Target, an FHA domain-containing protein from a Halobacteriovoraceae bacterium: MLSTSETYQFTVGSSSGCDVKIDDHSISRVHVKIYFSEESVLIEDLNSSKGTFVLHNGEFKRIKSAKIKPETQIRLGHSFGPIEVKKLIDDFILLREKDKKDIAKRVKNIGLRRCSECGTVLSKAKIHCDCCGAILDESA

Starting minibinder, 75 residues: SETLEELFERNMEKLEDASEEVRDIFYRFYMALVNNEPELQPILDEIEELVEKMSPEDAELLVDFMEELVEALNQ

A model of the two together, with the target as the first chain:
């Protein structure tokens, strides 16, 4: 989970290079950057073609940058939203946790061993030592 | 083909801006391999714990290096 004392940031857009990818025709490749902490959000339009809008006093206002609350409704372009900005933050957090779980699984799957005869480091999948030819035991 | 030293050096370049803790564990893992450390599981366990605490970006760089080493050892 995220630390309560830190500020986080992520990008939202139609490009696969963004932290949160949205498939919507009115959303630019890199549309906004969102900065957040536990109680505050800053949203910044990254020169999007169709604009970024924040609900304020009953009207959606086009913004370049705005300090808002997590429950504030936003619209990206003219067809994505209205949604609470919290939803994008939640999506980011879920994706980040999934990435961390995937990486942790990759670490656990790394298999290295040493040859019992010569000490050479090998992939755990090897049944013969590449250095000395010894037959390797699978009990590790 | 690429030697383990060459692989280490180019991956350390990718970690130029990483924290000292990340750079330290990367170096220690490499040194455990080249210095014939008899037990690799302790450093692997330490890496597993550190990955939980580091940014996904740094963790991916570290894991990519580890996977490249395994690939190199399979050749």
């Amino acid at each position: 989970m995220l630390s309560t004392s830190e500020t986080y940031q992520f990008t939202v857009g139609s490009s696969s290079g963004c932290d949160v990818k949205i498939d919507d025709h009115s959303i630019s490749r890199v549309h906004v950057k969102i900065y957040f902490s536990e109680e505050s959000v800053l949203i910044e339009d990254l020169n999007s073609s169709k604009g970024t809008f924040v609900l304020h006093n009953g009207e959606f206002k086009r913004i370049k940058s705005a300090k808002i609350k997590p429950e504030t409704q936003i619209r990206l372009g003219h067809s994505f939203g209205p949604i609470e900005v919290k939803k994008l933050i939640d999506d980011f957090i879920l994706l980040r946790e999934k990435d961390k779980k995937d990486i942790a699984k990759r670490v656990k799957n790394i298999g290295l061993r040493r040859c019992s005869e010569c000490g050479t480091v090998l992939s755990k999948a090897k049944i013969h030592c590449d250095c000395c030819g010894a037959i390797l035991d699978e009990s590790a | 083909s690429e030697t383990l030293e060459e692989l280490f050096e180019r991956n350390m370049e990718k970690l130029e801006d990483a924290s000292e803790e990340v750079r330290d564990i990367f170096y220690r893992f490499y040194m455990a391999l080249v210095n014939n450390e008899p037990e690799l599981q302790p450093i692997l366990d330490e890496i597993e714990e550190l990955v939980e605490k580091m940014s996904p970006e740094d963790a991916e760089l570290l894991v990519d290096f580890m996977e490249e080493l395994v690939e190199a050892l399979n050749q």

The target site runs from a basic helix (Arg96 to Lys108) through a loop at Ile110 and Gly111 into strands at Leu112 to Arg114 and Gly119 to Ser123. Its Ile103, Val107, Ile110, Leu112 and Val121 offer hydrophobic surface to the binder's second, third and fourth helices. Below, residues numbered up to 75 are the binder's and higher ones are the target's. All structures and binding outcomes here are computed predictions, not measurements. Each mutant is made from, and compared with, the best design so far, called the incumbent.

The first mutant has glutamine in place of Asn36 and tyrosine in place of Ala59. Predicted binding is greatly reduced. In the starting design, loop residue Asn36 hydrogen-bonds to target Arg114, and Ala59 on the fourth helix rests against Ile103. An aromatic ring may not fit where a methyl group sits, but the mutant cannot be placed reliably on the target, so the cause is uncertain.

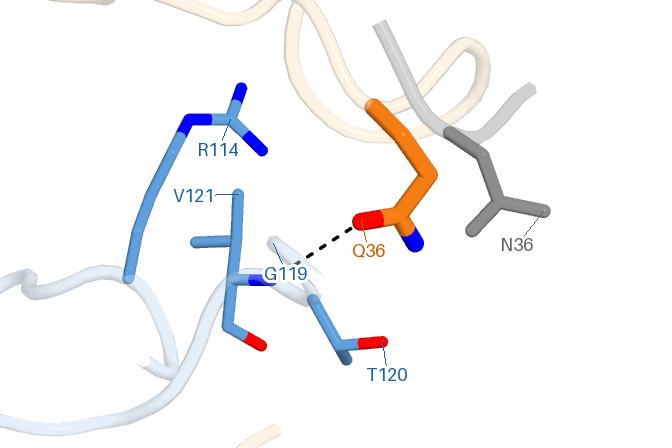
Glutamine in place of Asn36 near target Arg114 and Val121, with the old side chain gray, the new one orange and target residues blue. Each close-up shows one of several predicted models, with close polar atoms joined by dashes; the text counts only contacts that most of the models share.

Arginine in place of Glu37, with serine in place of Val63, is predicted to impair binding severely. Glu37 in the loop has a backbone hydrogen bond with target Arg114, while Val63 on the fourth helix sits among Ile103, Arg106 and Val107. No dependable complex emerges. Plausibly serine gives up hydrophobic packing, or arginine is repelled by the basic site.

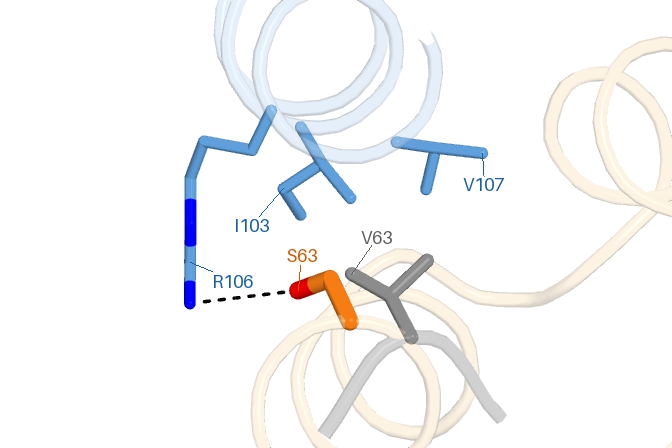
Serine in place of Val63, beside target Ile103, Arg106 and Val107.

With valine in place of both Asp64 and Asn74, predicted binding is essentially unchanged. On the fourth helix, position 64 loses its salt bridge to target Arg106, and position 74 trades a hydrogen bond to Ser123 for packing against Leu122 and Ser123. Either these polar contacts are dispensable or the effects cancel. The starting design remains the incumbent.

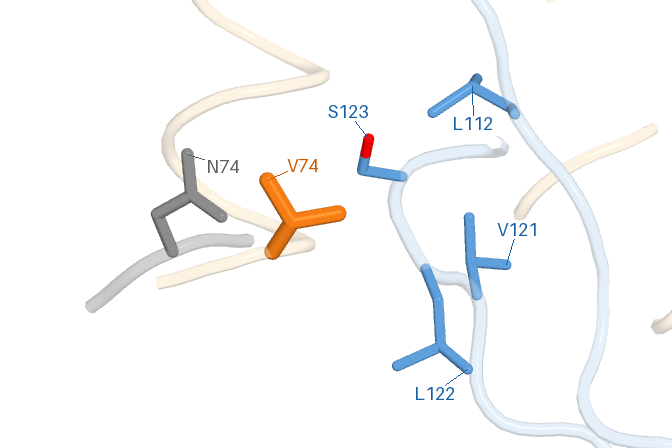
Valine in place of Asn74 near target Leu122 and Ser123, with the old binder overlaid on the new pose.

Histidine in place of Asn36 and serine in place of Asp64 leave predicted binding about level, and neither is kept. His36 only grazes target Arg114 and Gly119, losing the earlier hydrogen bond. Ser64 holds Arg106 by a hydrogen bond instead of a salt bridge, and binder Val51 gains contact with Ala104. Again, a charge at 64 appears optional.

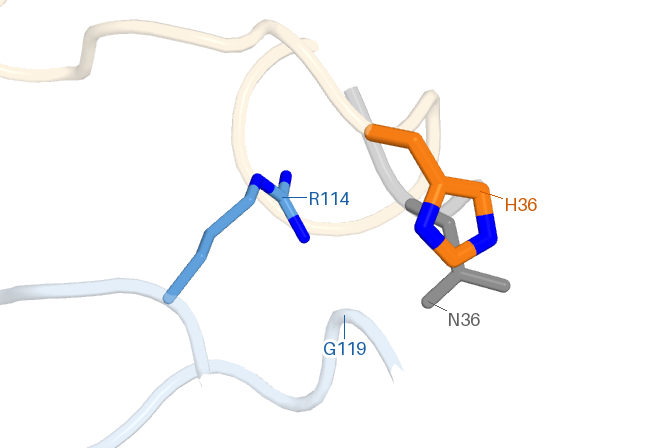
Histidine in place of Asn36, with target Arg114 and Gly119.

A mutant with phenylalanine in place of Glu48, isoleucine in place of Val51 and glutamate in place of Gln75 is a poorer predicted binder. On the third helix, Phe48 touches target Ala104 and Lys108 but gives up the Lys108 salt bridge and the Val107 contact. Ile51 keeps Ile103 and adds Val107 and a backbone hydrogen bond with Lys100, while the terminal residue loses a faint contact with Asp130. The lost charge pair may outweigh the new packing, though no replacement is isolated.

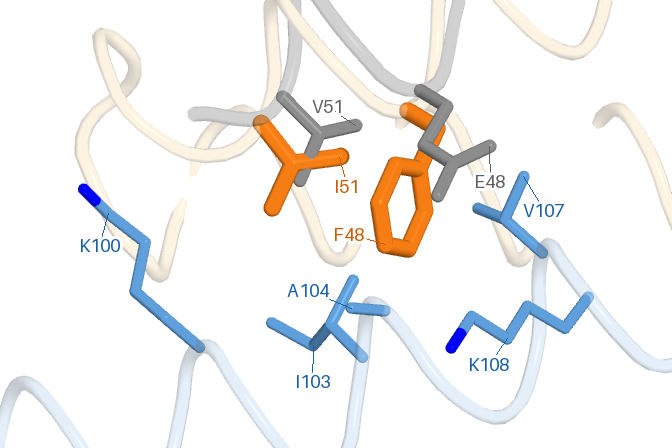
Isoleucine in place of Val51 and phenylalanine in place of Glu48, facing target Ile103, Ala104, Val107 and Lys108.

Aspartate in place of Leu33, together with alanine in place of Met54, is far inferior by the score. Leu33 on the second helix covers target Val121 in the incumbent, whereas loop residue Met54 hardly reaches Lys100. A carboxylate against a hydrophobic side chain is the likelier problem, but there is no trustworthy model of this complex to check.

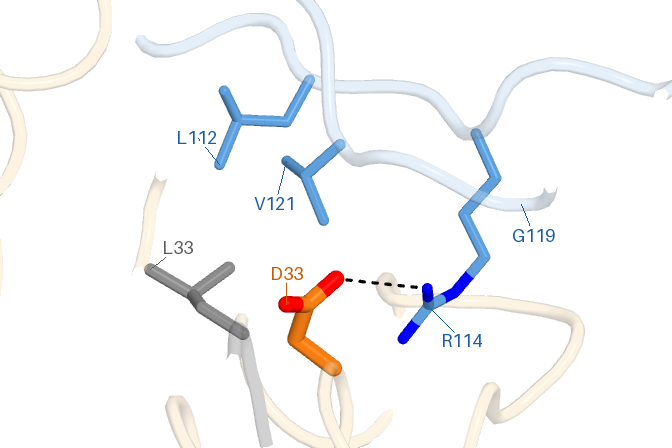
Aspartate in place of Leu33, near target Leu112, Arg114 and Val121.

With alanine in place of Pro56 and asparagine in place of Glu67, predicted binding is sharply reduced. Pro56, early in the fourth helix, lies against target Arg96 and Lys100, and Glu67 pairs with Arg106 while touching Ile110. The mutant's placement is unresolved. Losing the rigid ring, the long acidic side chain or both could loosen this helix's hold.

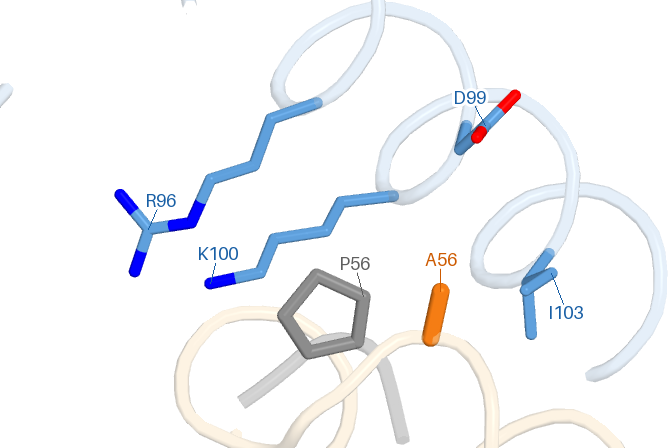
Alanine in place of Pro56, beside target Arg96, Asp99 and Lys100.

Glutamine in place of Asn36, now with leucine in place of Glu52, is predicted to improve binding. Leu52 on the third helix retains the backbone hydrogen bond with target Lys100 and adds packing against Lys101 and Ala104, and binder Glu48 and Val51 also reach Ala104. Gln36 loses the hydrogen bond to Arg114, so the gain more plausibly comes from leucine, which suits an alanine methyl and the hydrocarbon stem of a lysine. This mutant becomes the incumbent, and its tolerance of Gln36 casts suspicion on Tyr59 in the first mutant.

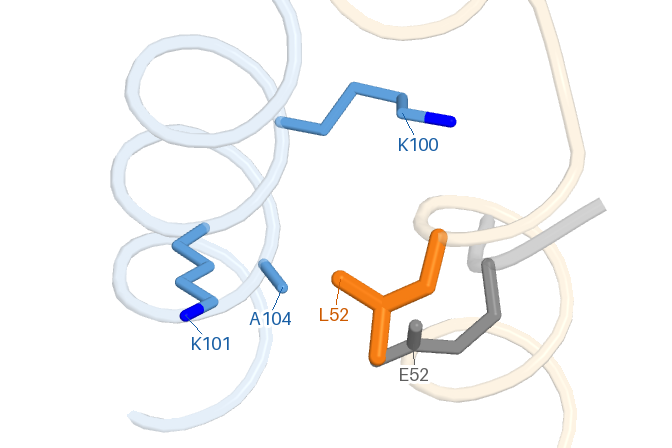
Leucine in place of Glu52, with target Lys100, Lys101 and Ala104.

Phenylalanine in place of Pro38 and glutamine in place of Glu67 give a comparable predicted binder, so the incumbent stays. At the start of the third helix, Phe38 turns a marginal contact with target Arg114 into a backbone hydrogen bond as Glu37 loses its own, and Gln36 settles against Gly119. Gln67 hydrogen-bonds to Arg106, whose salt bridges to positions 60 and 67 disappear. A long, neutral polar side chain seems adequate at 67.

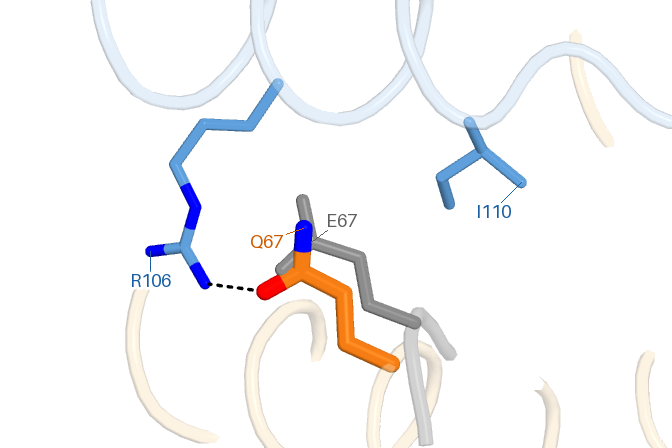
Glutamine in place of Glu67, near target Arg106 and Ile110.

With valine in place of Ile47 and aspartate in place of Glu48, predicted binding is reduced. Val47 still meets target Val107, but Asp48 leaves Ala104 and Val107 for a salt bridge with Lys108. Binder Leu52 loses Lys101 and Ala104, although Leu33 gains Val121. Both side chains are shorter, and the charge pair apparently does not repay the packing lost along the third helix.

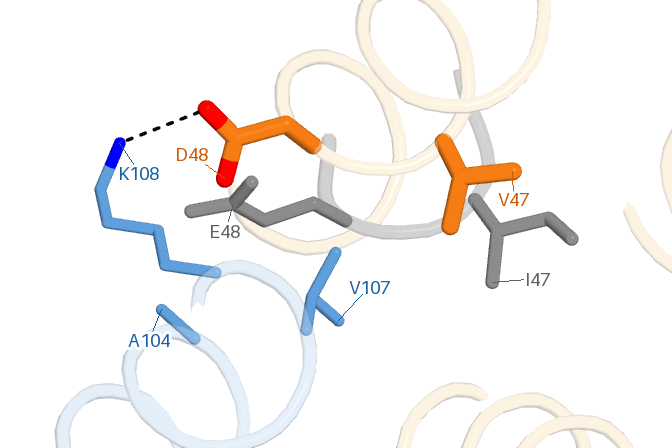
Aspartate in place of Glu48 and valine in place of Ile47, facing target Ala104, Val107 and Lys108.

The next mutant carries isoleucine in place of Ala59, aspartate in place of Glu60 and serine in place of Asn74. It is a much poorer predicted binder. In the incumbent, Ala59 contacts target Ile103, Glu60 pairs with Arg106, and Asn74 only brushes Ser123 and Lys126. No credible arrangement is found, as when tyrosine occupies 59, which suggests crowding there without proving it.

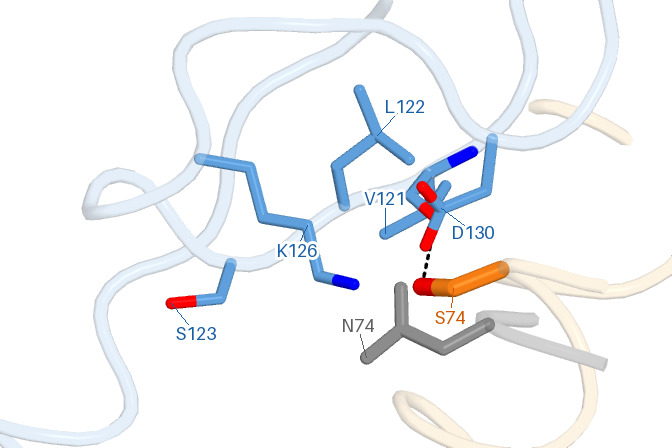
Serine in place of Asn74, near target Ser123 and Lys126.

Phenylalanine in place of Gln41, with lysine in place of Glu49, is superior by the score. Neither original third-helix residue has a stable target contact, and Lys49 has none either. Phe41, however, lies against target Leu112, Arg113, Arg114 and Val121. Binder Gln36 gains a hydrogen bond to the Val121 backbone and Leu44 reaches Val107 and Ile110, while Phe29 leaves Leu112 and Glu37 loses its bond with Arg114. The ring covering the strands is the probable source of the gain, and both replacements pass into the new incumbent.

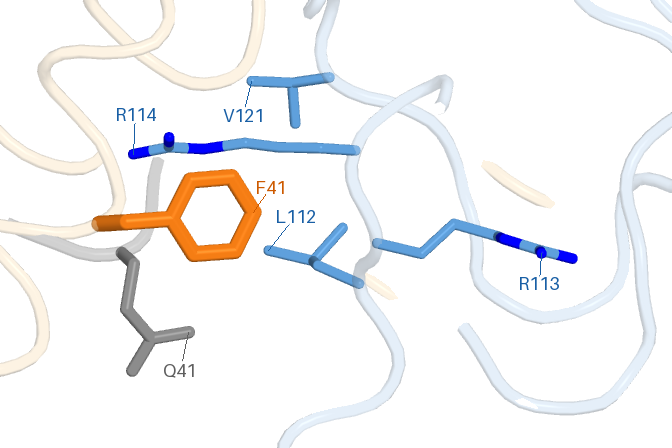
Phenylalanine in place of Gln41 by target Leu112, Arg113, Arg114 and Val121, with the old binder overlaid on the new pose.

Tryptophan in place of Gln36 and leucine in place of Val63 are predicted to impair binding. Trp36 keeps a backbone hydrogen bond with target Thr120 and contacts Val121 and Leu122, but loses the bond to the Val121 backbone. Leu63 touches the same residues as valine, while binder Leu44 loses Val107. The missing hydrogen bond or the extra bulk at 63 could be responsible.

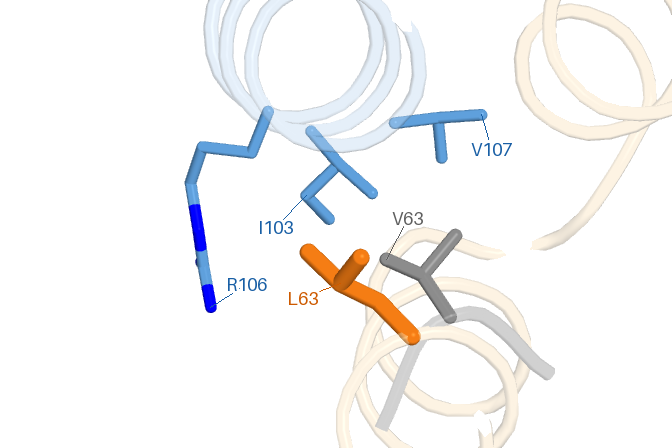
Leucine in place of Val63, among target Ile103, Arg106 and Val107.

With glutamate in place of Gln36 and lysine in place of Val70, predicted binding is greatly reduced. Glu36 bonds to target Thr120 but no longer to the Val121 backbone. Val70 on the fourth helix fits against Ile110, Gly111 and Leu112, whereas lysine retains only Ile110, adding a bond to its backbone. Binder Met66 gains Val107, but Leu44 loses Ile110, Leu52 loses Lys101 and Glu57 loses its Arg96 salt bridge. A long, charged side chain in this nonpolar spot may disturb the wider fit.

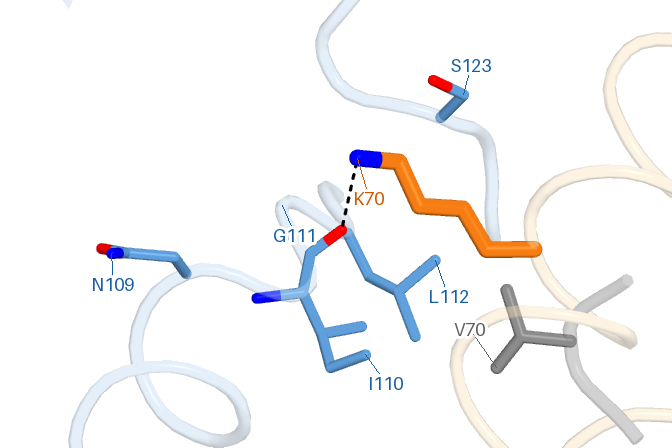
Lysine in place of Val70, beside target Ile110, Gly111 and Leu112.

Serine in place of Glu37, aspartate in place of Glu60 and phenylalanine in place of Leu73 make a better predicted binder. Position 37 still only skims target Val121, and Asp60 preserves the Arg106 salt bridge. Leu73, late in the fourth helix, has no lasting contact in the incumbent, but Phe73 reaches Leu112, Val121 and Leu122. Neighbouring Asn74 gains a bond to the Gly111 backbone and contact with Ser123. Added hydrophobic cover is the likeliest explanation, and all three replacements are carried forward.

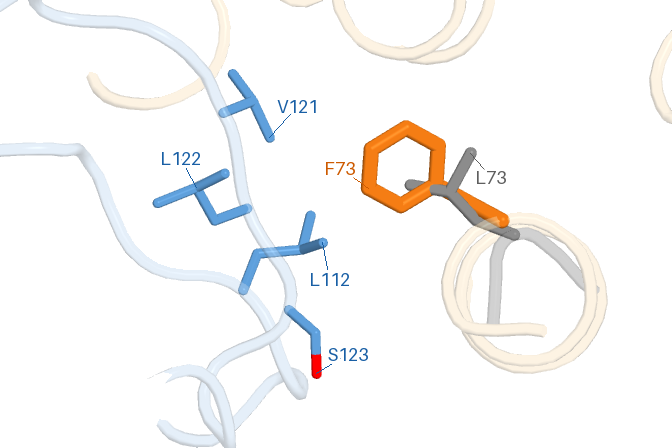
Phenylalanine in place of Leu73, with target Leu112, Val121 and Leu122.

A mutant with tyrosine in place of Leu40, glutamate in place of Phe41 and histidine in place of Glu67 is markedly inferior by the score. Tyr40 adds target Arg114 and Val121 to its Leu112 contact, but Glu41 keeps only a glancing touch on Arg114. His67 trades the Arg106 salt bridge for a bond to that residue's backbone and contact with Ile110. Binder Phe29 regains Leu112 and Glu48 pairs with Lys108, while Asn74 loses its Gly111 bond. Removing the ring at 41 plausibly costs more than the new contacts return.

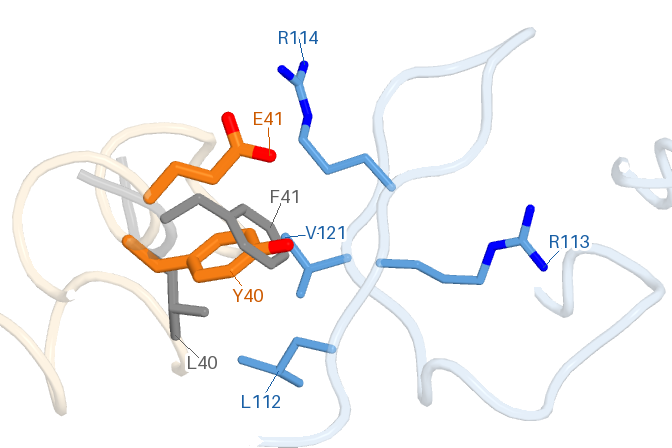
Tyrosine in place of Leu40 and glutamate in place of Phe41, near target Leu112, Arg113, Arg114 and Val121.

The best design overall carries Gln36, Ser37, Phe41, Lys49, Leu52, Asp60 and Phe73. It is a far better predicted binder than the start, and its interface is modelled with confidence.

Final sequence: SETLEELFERNMEKLEDASEEVRDIFYRFYMALVNQSPELFPILDEIEKLVLKMSPEDADLLVDFMEELVEAFNQ

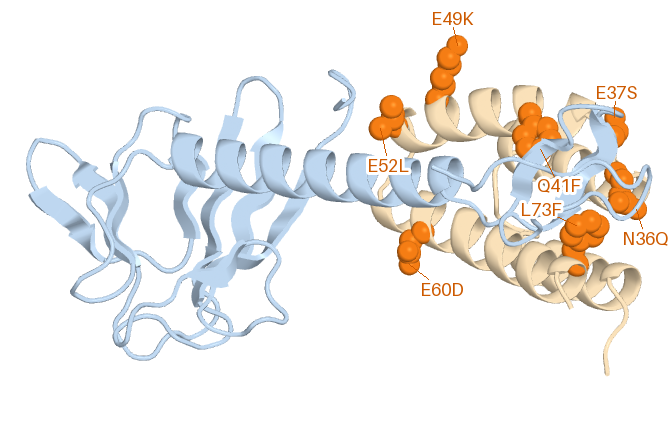
The whole final complex, with the target pale blue, the binder pale orange and side chains that differ from the start as orange spheres.

Against this target, the predictions favor broad hydrophobic cover edged by polar contacts, though each preference is inferred from replacements made in combination. The target's strands suit aromatic rings at binder positions 41 and 73, supported by Leu33 and Leu40, with glutamine at 36 bonding to Thr120 and the Val121 backbone. The target's helix and loop suit leucine at 52, nonpolar side chains at 44, 47, 51 and 66, and compact ones at Pro56, Ala59, Val63 and Val70. Acidic residues at 57, 60, 64 and 67 complement target Arg96 and Arg106, although valine or serine at 64 and glutamine at 67 appear tolerated. The predictions disfavor bulk at 59, serine or leucine at 63, charge at 33, 41 or 70, and giving up third-helix packing for a salt bridge.